Editing a nanobody against a bacterial CRM domain

Target, a bacterial CRM domain-containing protein: MTQLKGFQRKYLRELAHSLKPVVSIGQKGITDAVIRTIDEALDTHELIKLKLLAFKEKDQKKEIIERIEVENKCEVAGTIGHTAILFRQHQDPEKRKITLP

Starting nanobody: EVQLVESGGGLVQPGGSLRLSCAASGYTSSLLSIGWYRQAPGKGREFVAAIFQNGALFYADSVKGRFTISRDNSKNTVYLQMNSLRAEDTAVYYCAAFVADYNYRRYWGQGTQVTVSS

Co-folded model of the target and the binder:
């Protein structure tokens, strides 16, 4: 997977602006159930929003996001307040919904 | 259901100009963006340009400086002014719109052919 360029991240952030979060990461953090939910959402939508309300410190949010990137093999397009925007392009070109600029 | 009606395609000589139009209707949520994609024979669909509700503009590198996207605020109509056309711009051009909803749905027009040939 090619690393996203800055203008591509901006494009994805603009697309994601009105999306509602598909999952909130609670006090239990990243569980197997959370990872599966994120994986299914990325397969369906390619671009999703997560809510990270249970984590007050910047370093904790960064660590959780980095773990999600590894576990779900996705990229972060950005963070806004308590939300993270994730992108994973579908492997099948026929199923792709988002074409990057 | 969102409907997109494209017009303005045709045959043009290299160096010429065309203006494409896309009128959007039938949506119940606000349109997030309207844009243009193109597909040449045997190739995948390629991003061309988009304009977002907040005015943000995006262009593919291959068309920067030659193509201009604009919007008629009164009618949810988006235009693509294509100048200095080249043979490699030959493709079916599709209008596409994203609607601001949870499902993140994208709607496509039927496409309009642009052919750049001597």
């Amino acid at each position: 997977m090619t690393q996203l360029k800055g203008f591509q991240r901006k494009y994805l952030r603009e697309l994601a602006h009105s999306l509602k979060p598909v999952v909130s990461i609670g006090q239990k953090g990243i569980t197997d159930a959370v990872i599966r939910t994120i994986d299914e959402a990325l397969d369906t939508h390619e671009l999703i929003k997560l809510k990270l309300l249970a984590f007050k410190e910047k370093d904790q949010k960064k660590e959780i996001i980095e773990r999600i990137e590894v576990e779900n093999k996705c990229e972060v397009a950005g963070t806004i307040g308590h939300t993270a925007i994730l992108f994973r392009q579908h492997q099948d070109p026929e199923k792709r919904k988002i074409t990057l600029p | 259901e969102v409907q997109l009606v494209e017009s303005g395609g045709g045959l043009v000589q290299p160096g010429g100009s065309l203006r494409l139009s896309c009128a959007a209707s039938g949506y119940t949520s606000s349109l997030l963006s309207i844009g243009w994609y193109r597909q040449a024979p045997g190739k995948g669909r390629e991003f061309v340009a988009a304009i977002f509700q907040n005015g943000a503009l995006f262009y593919a590198d291959s068309v920067k400086g030659r193509f201009t996207i604009s919007r008629d605020n009164s009618k949810n109509t988006v235009y693509l002014q294509m100048n200095s056309l080249r043979a490699e711009d030959t493709a079916v051009y599709y209008c596409a719109a994203f609607v601001a909803d949870y499902n993140y749905r994208r709607y496509w027009g039927q496409g309009t052919q642009v052919t750049v040939s001597s």

The site combined a helical surface of the target, including Lys10, Tyr11, Glu14 and Leu15, with loop residues such as Leu19 and the stretch from Lys97 to Pro101. The binder met it with all three CDR loops and framework residues Tyr37 and Phe47. Numbering runs sequentially along each chain, without an antibody scheme. All structures and binding effects here were computed, not measured.

Each step edited the current lead, meaning the best design so far, and was compared with it.

1. The predicted grip of the F52D, N54Y, Y104G variant loosened sharply. Binder Phe52 had rested on target Tyr11, Glu14 and Leu15, Asn54 had hydrogen-bonded to target Glu14, and Tyr104 had covered target Leu15, Leu19 and Ile98. No reliable pose remained. Removing two rings and placing an acid near a glutamate could both hurt, but the edits could not be judged separately.

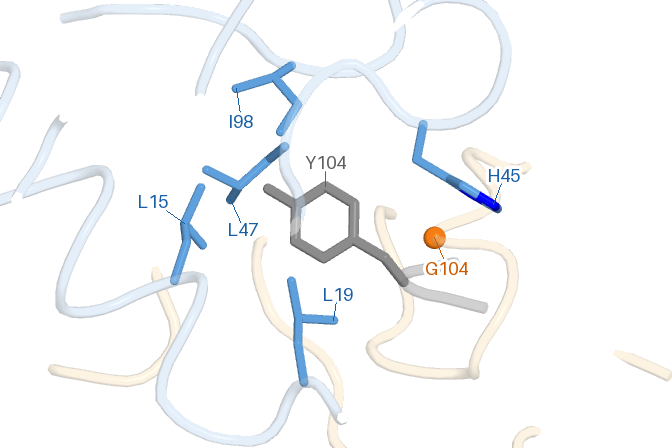
Y104G near target Leu15, Leu19 and Ile98, with the old side chain gray, the new orange and target residues blue. Only one of the repeated predictions is pictured each time, with dashes for its possible hydrogen bonds; a bond that most other predictions lack is treated as absent in the text.

2. A100S appeared inconsequential for predicted binding. Binder Ala100 had only grazed target Ser18, whereas serine hydrogen-bonded to it. Meanwhile binder Arg106 stopped packing on target Lys97. The new bond brought no net gain, and alanine stayed.

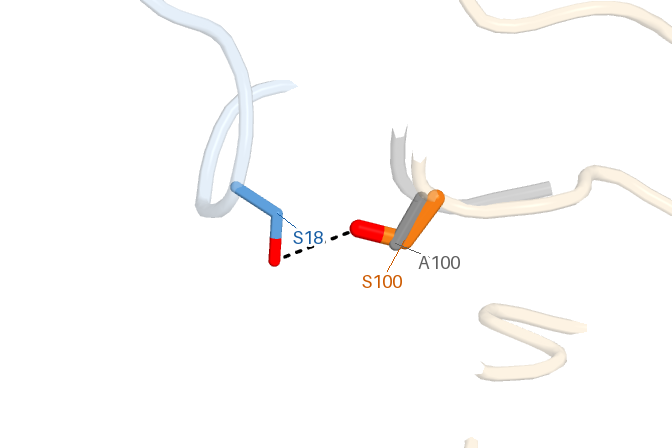
A100S beside target Ser18.

3. With F52W, N54S and Y102F, binding dropped steeply, per the model. The edits altered the binder's contacts with target Tyr11, Glu14, Leu15 and, at position 102, Lys20, and the variant could not be placed confidently. Tryptophan may have been too bulky at 52, though it was not tested alone.

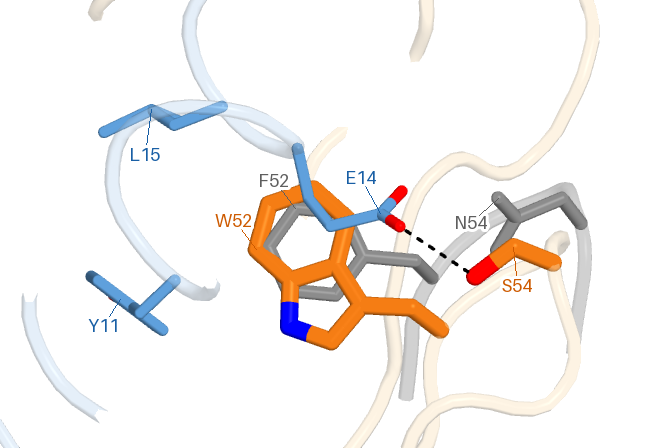
F52W and N54S with target Tyr11, Glu14 and Leu15.

4. By the model's reckoning, the N54S variant bound about as well as the current lead. Serine, like asparagine, hydrogen-bonded to target Glu14. Binder Tyr102 gained contacts while framework Tyr37 and Phe47 lost some, perhaps an even trade. The starting design remained the lead.

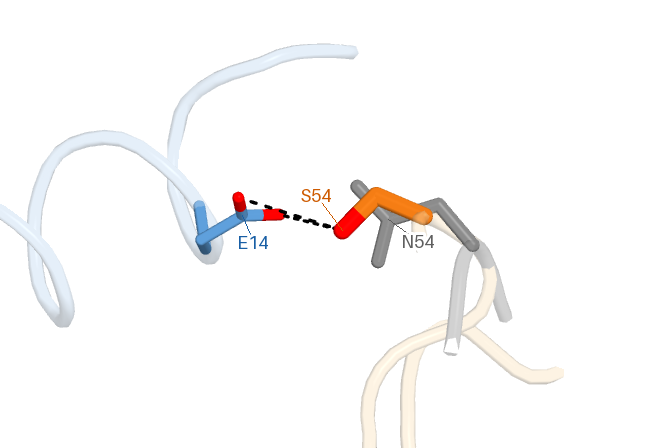
N54S beside target Glu14.

5. The modelled grip of the R105N variant tightened, and it became the current lead. Neither side chain touched the target steadily, but binder Tyr102 gained packing on target Leu19 and hydrogen bonds to His45 and the Lys20 backbone. The effect was probably indirect, through the shape of CDR3.

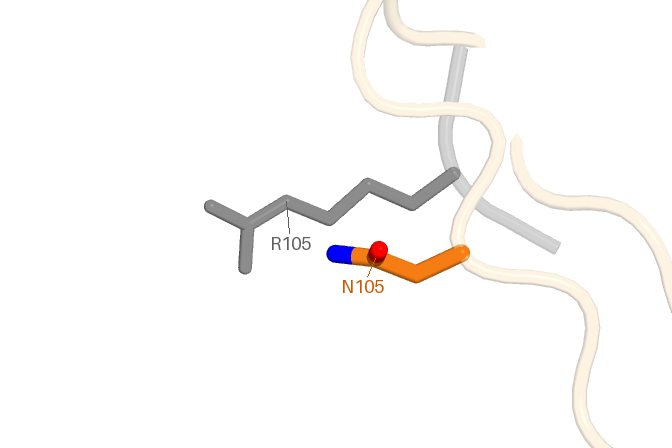
R105N, with no target residue close enough to draw.

6. F98H appeared beneficial to predicted binding and was carried forward. Binder Phe98 had by then only brushed target Leu15 and Lys97, whereas histidine settled against Leu15. The smaller, more polar ring may have fitted better, even though binder Tyr102 and Tyr104 each lost a packing contact.

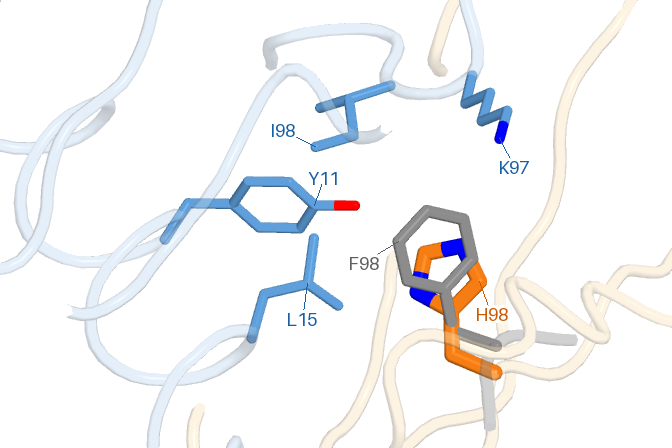
F98H among target Tyr11, Leu15, Lys97 and Ile98.

7. With L32I, S33N and Y104I, binding rose, per the model, and all three were kept. Binder Tyr104 had been leaning on target Lys97; isoleucine instead lay against target Leu15, Leu19 and Leu47, a natural match for an aliphatic side chain. Binder Ile32 kept leucine's contact with target Leu15, and Asn33 began to graze target Tyr11 and Leu15. Binder Asn103 engaged target His45 as Tyr102 shed contacts. No single edit could be credited.

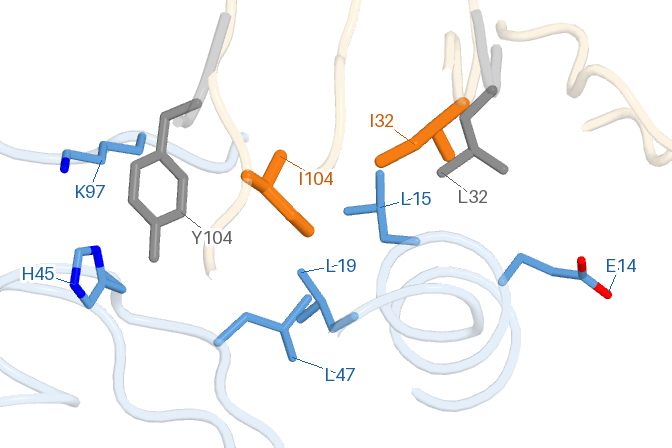
Y104I and L32I with target Leu15, Leu19, Leu47 and Lys97.

8. By the model's reckoning, N54S in this background made a weaker binder than the current lead. The hydrogen bond to target Glu14 survived, but binder Ile32 left target Leu15 and binder Arg106 stopped packing on target Lys97. Gains at binder Tyr37 and Ala100 apparently did not compensate, and asparagine stayed.

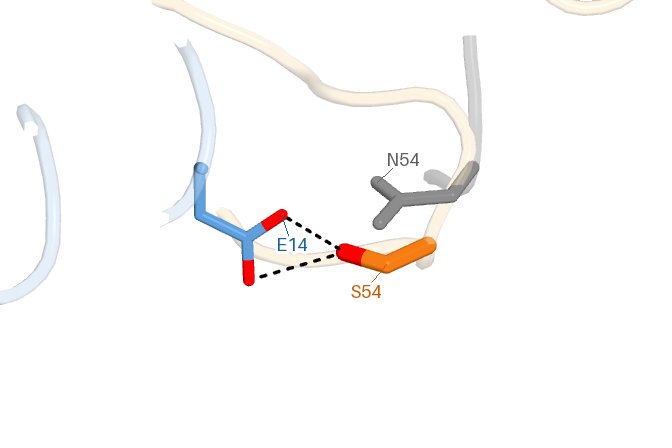
N54S next to target Glu14.

9. The computed grip of the I34T, A100L, R106V variant tightened, making it the current lead. Binder Ala100 had scarcely reached target Leu19, while the longer leucine packed on target Ser18. Binder Val106 still lay against target Lys97 but gave up arginine's hydrogen bonds to target Arg96, Lys97 and Thr99. Position 34 made no steady contact either way. Removing a positive charge near basic target residues may have helped, although the three contributions were not separated.

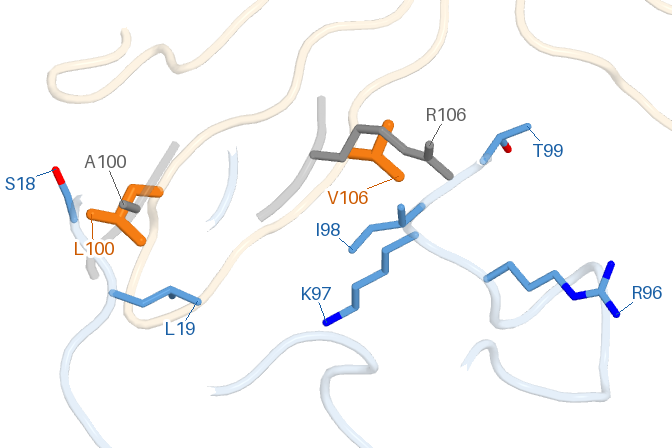
R106V and A100L with target Ser18, Leu19, Arg96, Lys97 and Thr99.

10. N54S now appeared strongly detrimental to predicted binding and was discarded. Serine again bonded to target Glu14, and binder Phe58 gained target Phe7. However, binder Ile32, Phe47 and His98 lost contacts with target Leu15, Leu100 and Lys97, respectively. Asparagine may have helped position an interface that had grown less tolerant since step 4.

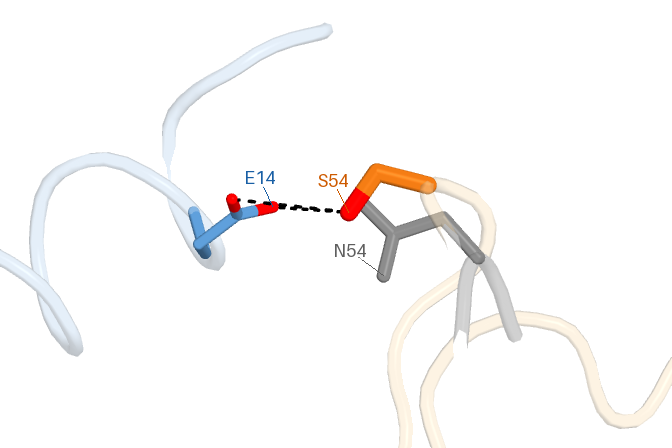
N54S and target Glu14.

11. With L31I, binding held steady, per the model, and the lead was unchanged. Neither residue made a lasting target contact. Elsewhere, binder Asn33 and Tyr37 gained hydrogen bonds, His98 lost one, and Phe47 changed packing partners, shifts that seemingly cancelled out.

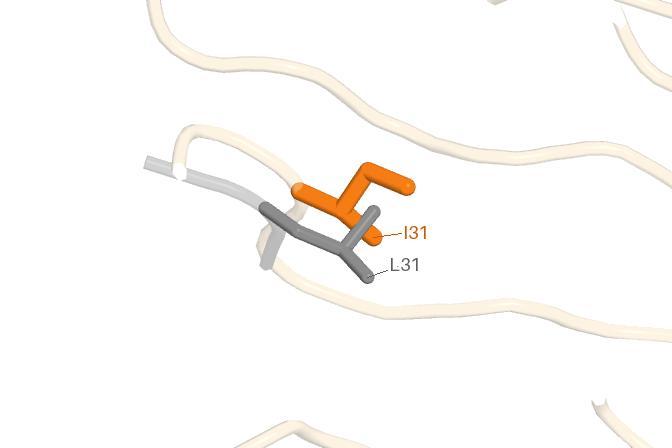
L31I, with no target residue within drawing range.

12. By the model's reckoning, the H98F variant was a far weaker binder than the current lead. Both rings packed on target Leu15, but histidine had by now also formed a hydrogen bond to the target Lys97 backbone, which a phenyl ring cannot make. Binder Ile32 and Phe47 lost packing too, despite gains elsewhere. Together with step 6, this suggested that a polar ring suited the position, and histidine stayed.

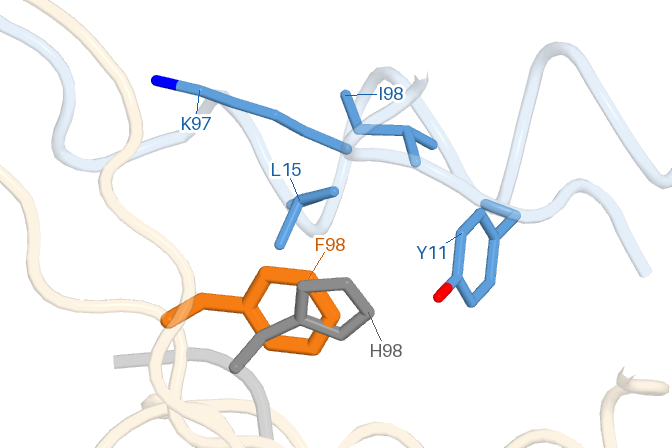
H98F among target Tyr11, Leu15, Lys97 and Ile98.

13. The predicted grip of the S29I, N54S, N103E variant loosened greatly, and it was dropped. Binder position 29 stayed off the target, Ser54 kept the bond to target Glu14, and Glu103 added a hydrogen bond to target His45, on which asparagine had only packed. Binder Ile32 and Phe47 lost the same contacts as in step 10, so N54S alone could have explained the decline.

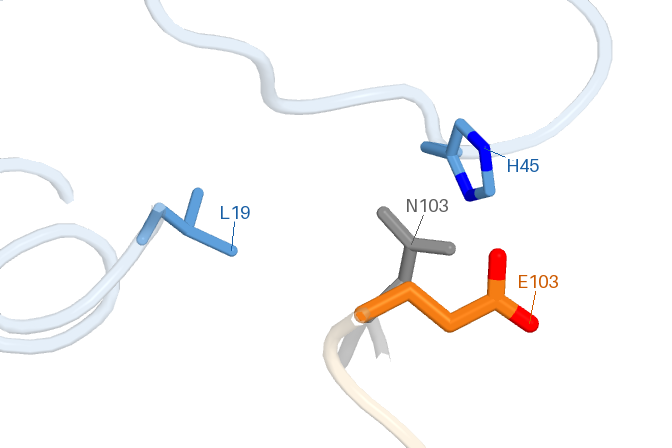
N103E near target Leu19 and His45.

14. F52K, H98F and I104F together appeared highly detrimental to predicted binding. All three original binder residues had packed on target Leu15, and without them no dependable pose emerged. Lysine put a charge on a largely hydrophobic patch, and phenylalanine at 104 may have crowded target Leu15 and Leu19, but H98F had already been costly by itself.

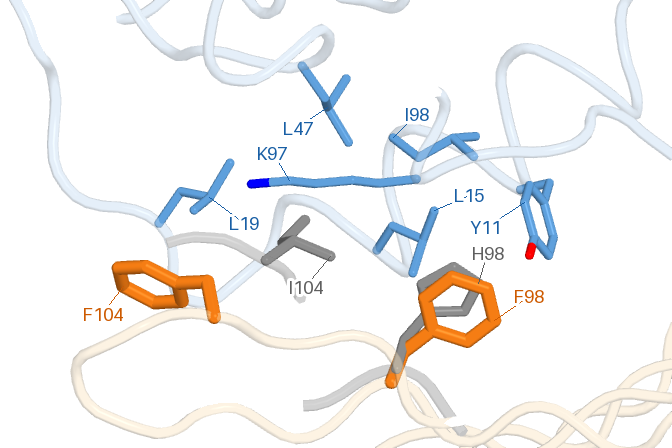
I104F and H98F, laid onto the earlier design's pose, with target Leu15, Leu19 and Lys97.

15. With F58W, binding stayed about level, per the model. Like binder Phe58, tryptophan packed on target Lys10 and Tyr11, but it exchanged target Glu14 for Phe7. There seemed to be room for a larger ring without any advantage, so phenylalanine stayed.

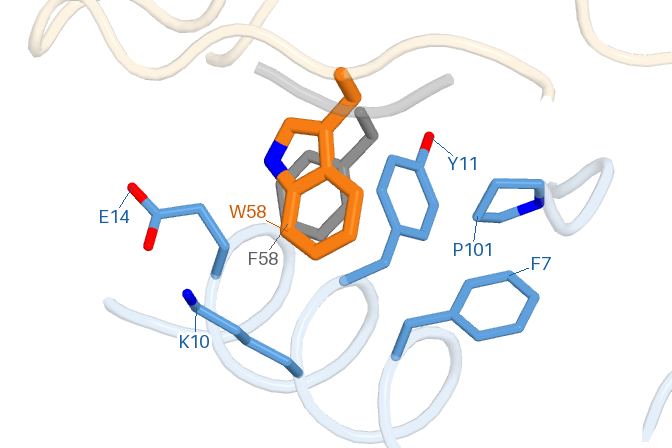
F58W with target Phe7, Lys10, Tyr11 and Glu14.

16. By the model's reckoning, the F52L variant bound much more weakly than the current lead and was set aside. Leucine still touched target Tyr11 and Glu14 but no longer reached Leu15. Binder Ile32 and Phe47 also lost packing, which new contacts from Asn33, Gln53 and Phe58 did not offset. Hydrophobicity alone was apparently insufficient; the phenyl ring's flat shape and reach probably mattered.

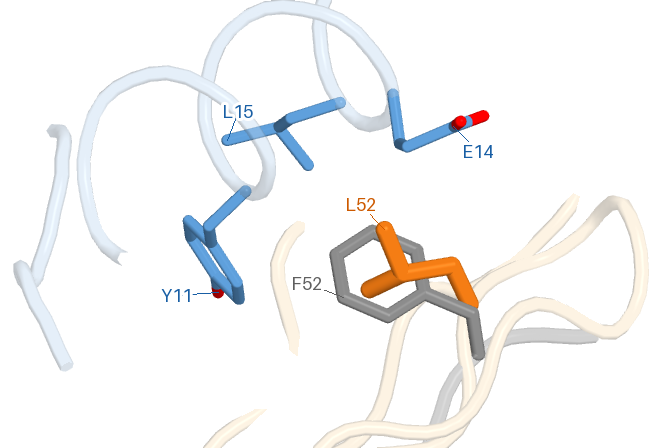
F52L against target Tyr11, Glu14 and Leu15.

17. The modelled grip of the Y59W variant neither tightened nor loosened. Binder Tyr59 had no steady target contact, and tryptophan only skimmed target Pro101, presumably too little to matter. Tyrosine stayed.

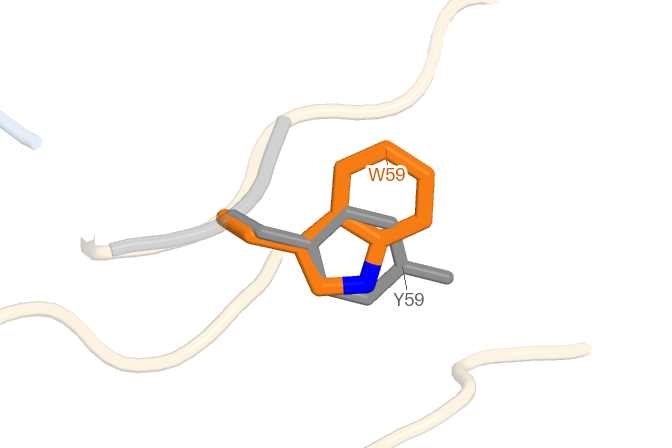
Y59W, with no target residue near enough to show.

The best design came from step 9. It carried L32I, S33N, I34T, F98H, A100L, Y104I, R105N and R106V, and was predicted, with a confidently placed interface, to bind far better than the start.

Final nanobody: EVQLVESGGGLVQPGGSLRLSCAASGYTSSLINTGWYRQAPGKGREFVAAIFQNGALFYADSVKGRFTISRDNSKNTVYLQMNSLRAEDTAVYYCAAHVLDYNINVYWGQGTQVTVSS

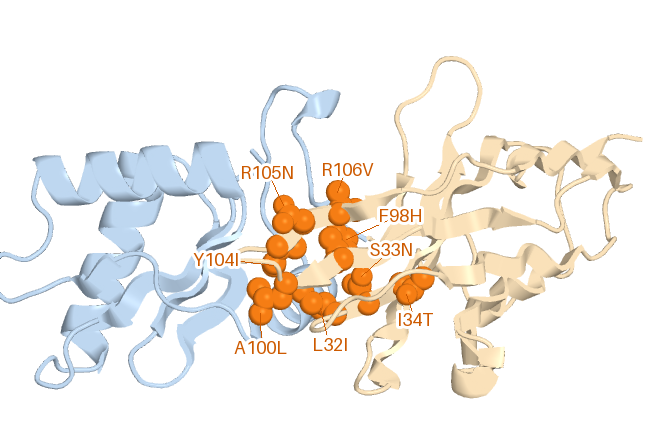
The whole final complex, with the target pale blue, the binder pale orange and side chains that differ from the start as orange spheres.

The predictions favored a binder that enclosed target Leu15 with Ile32, Phe52, His98 and Ile104. Position 52 did best with phenylalanine, and 98 with a ring able to hydrogen-bond to the target Lys97 backbone. Aromatic residues at binder 47 and 58 covered target Tyr11, with 58 accepting either phenylalanine or tryptophan, while binder Tyr37 rested on target Thr99. Asparagine was preferred at binder 54, facing target Glu14.

In CDR3, the favored designs had aliphatic side chains at 100, 104 and 106, against target Ser18, Leu19 and Lys97, though these arrived only in groups of edits. Binder Asn103 lay on target His45, and Asn105, preferred over arginine, hydrogen-bonded to target Lys97 in the final model.

The predictions argued against replacing binder Phe52, restoring phenylalanine at 98, or putting serine at 54 once the surrounding interface had changed. Edits at the peripheral positions 31 and 59 made little difference. An added hydrogen bond did not guarantee a gain, whereas losing the packing of binder Ile32 on target Leu15 repeatedly accompanied weaker predicted binding.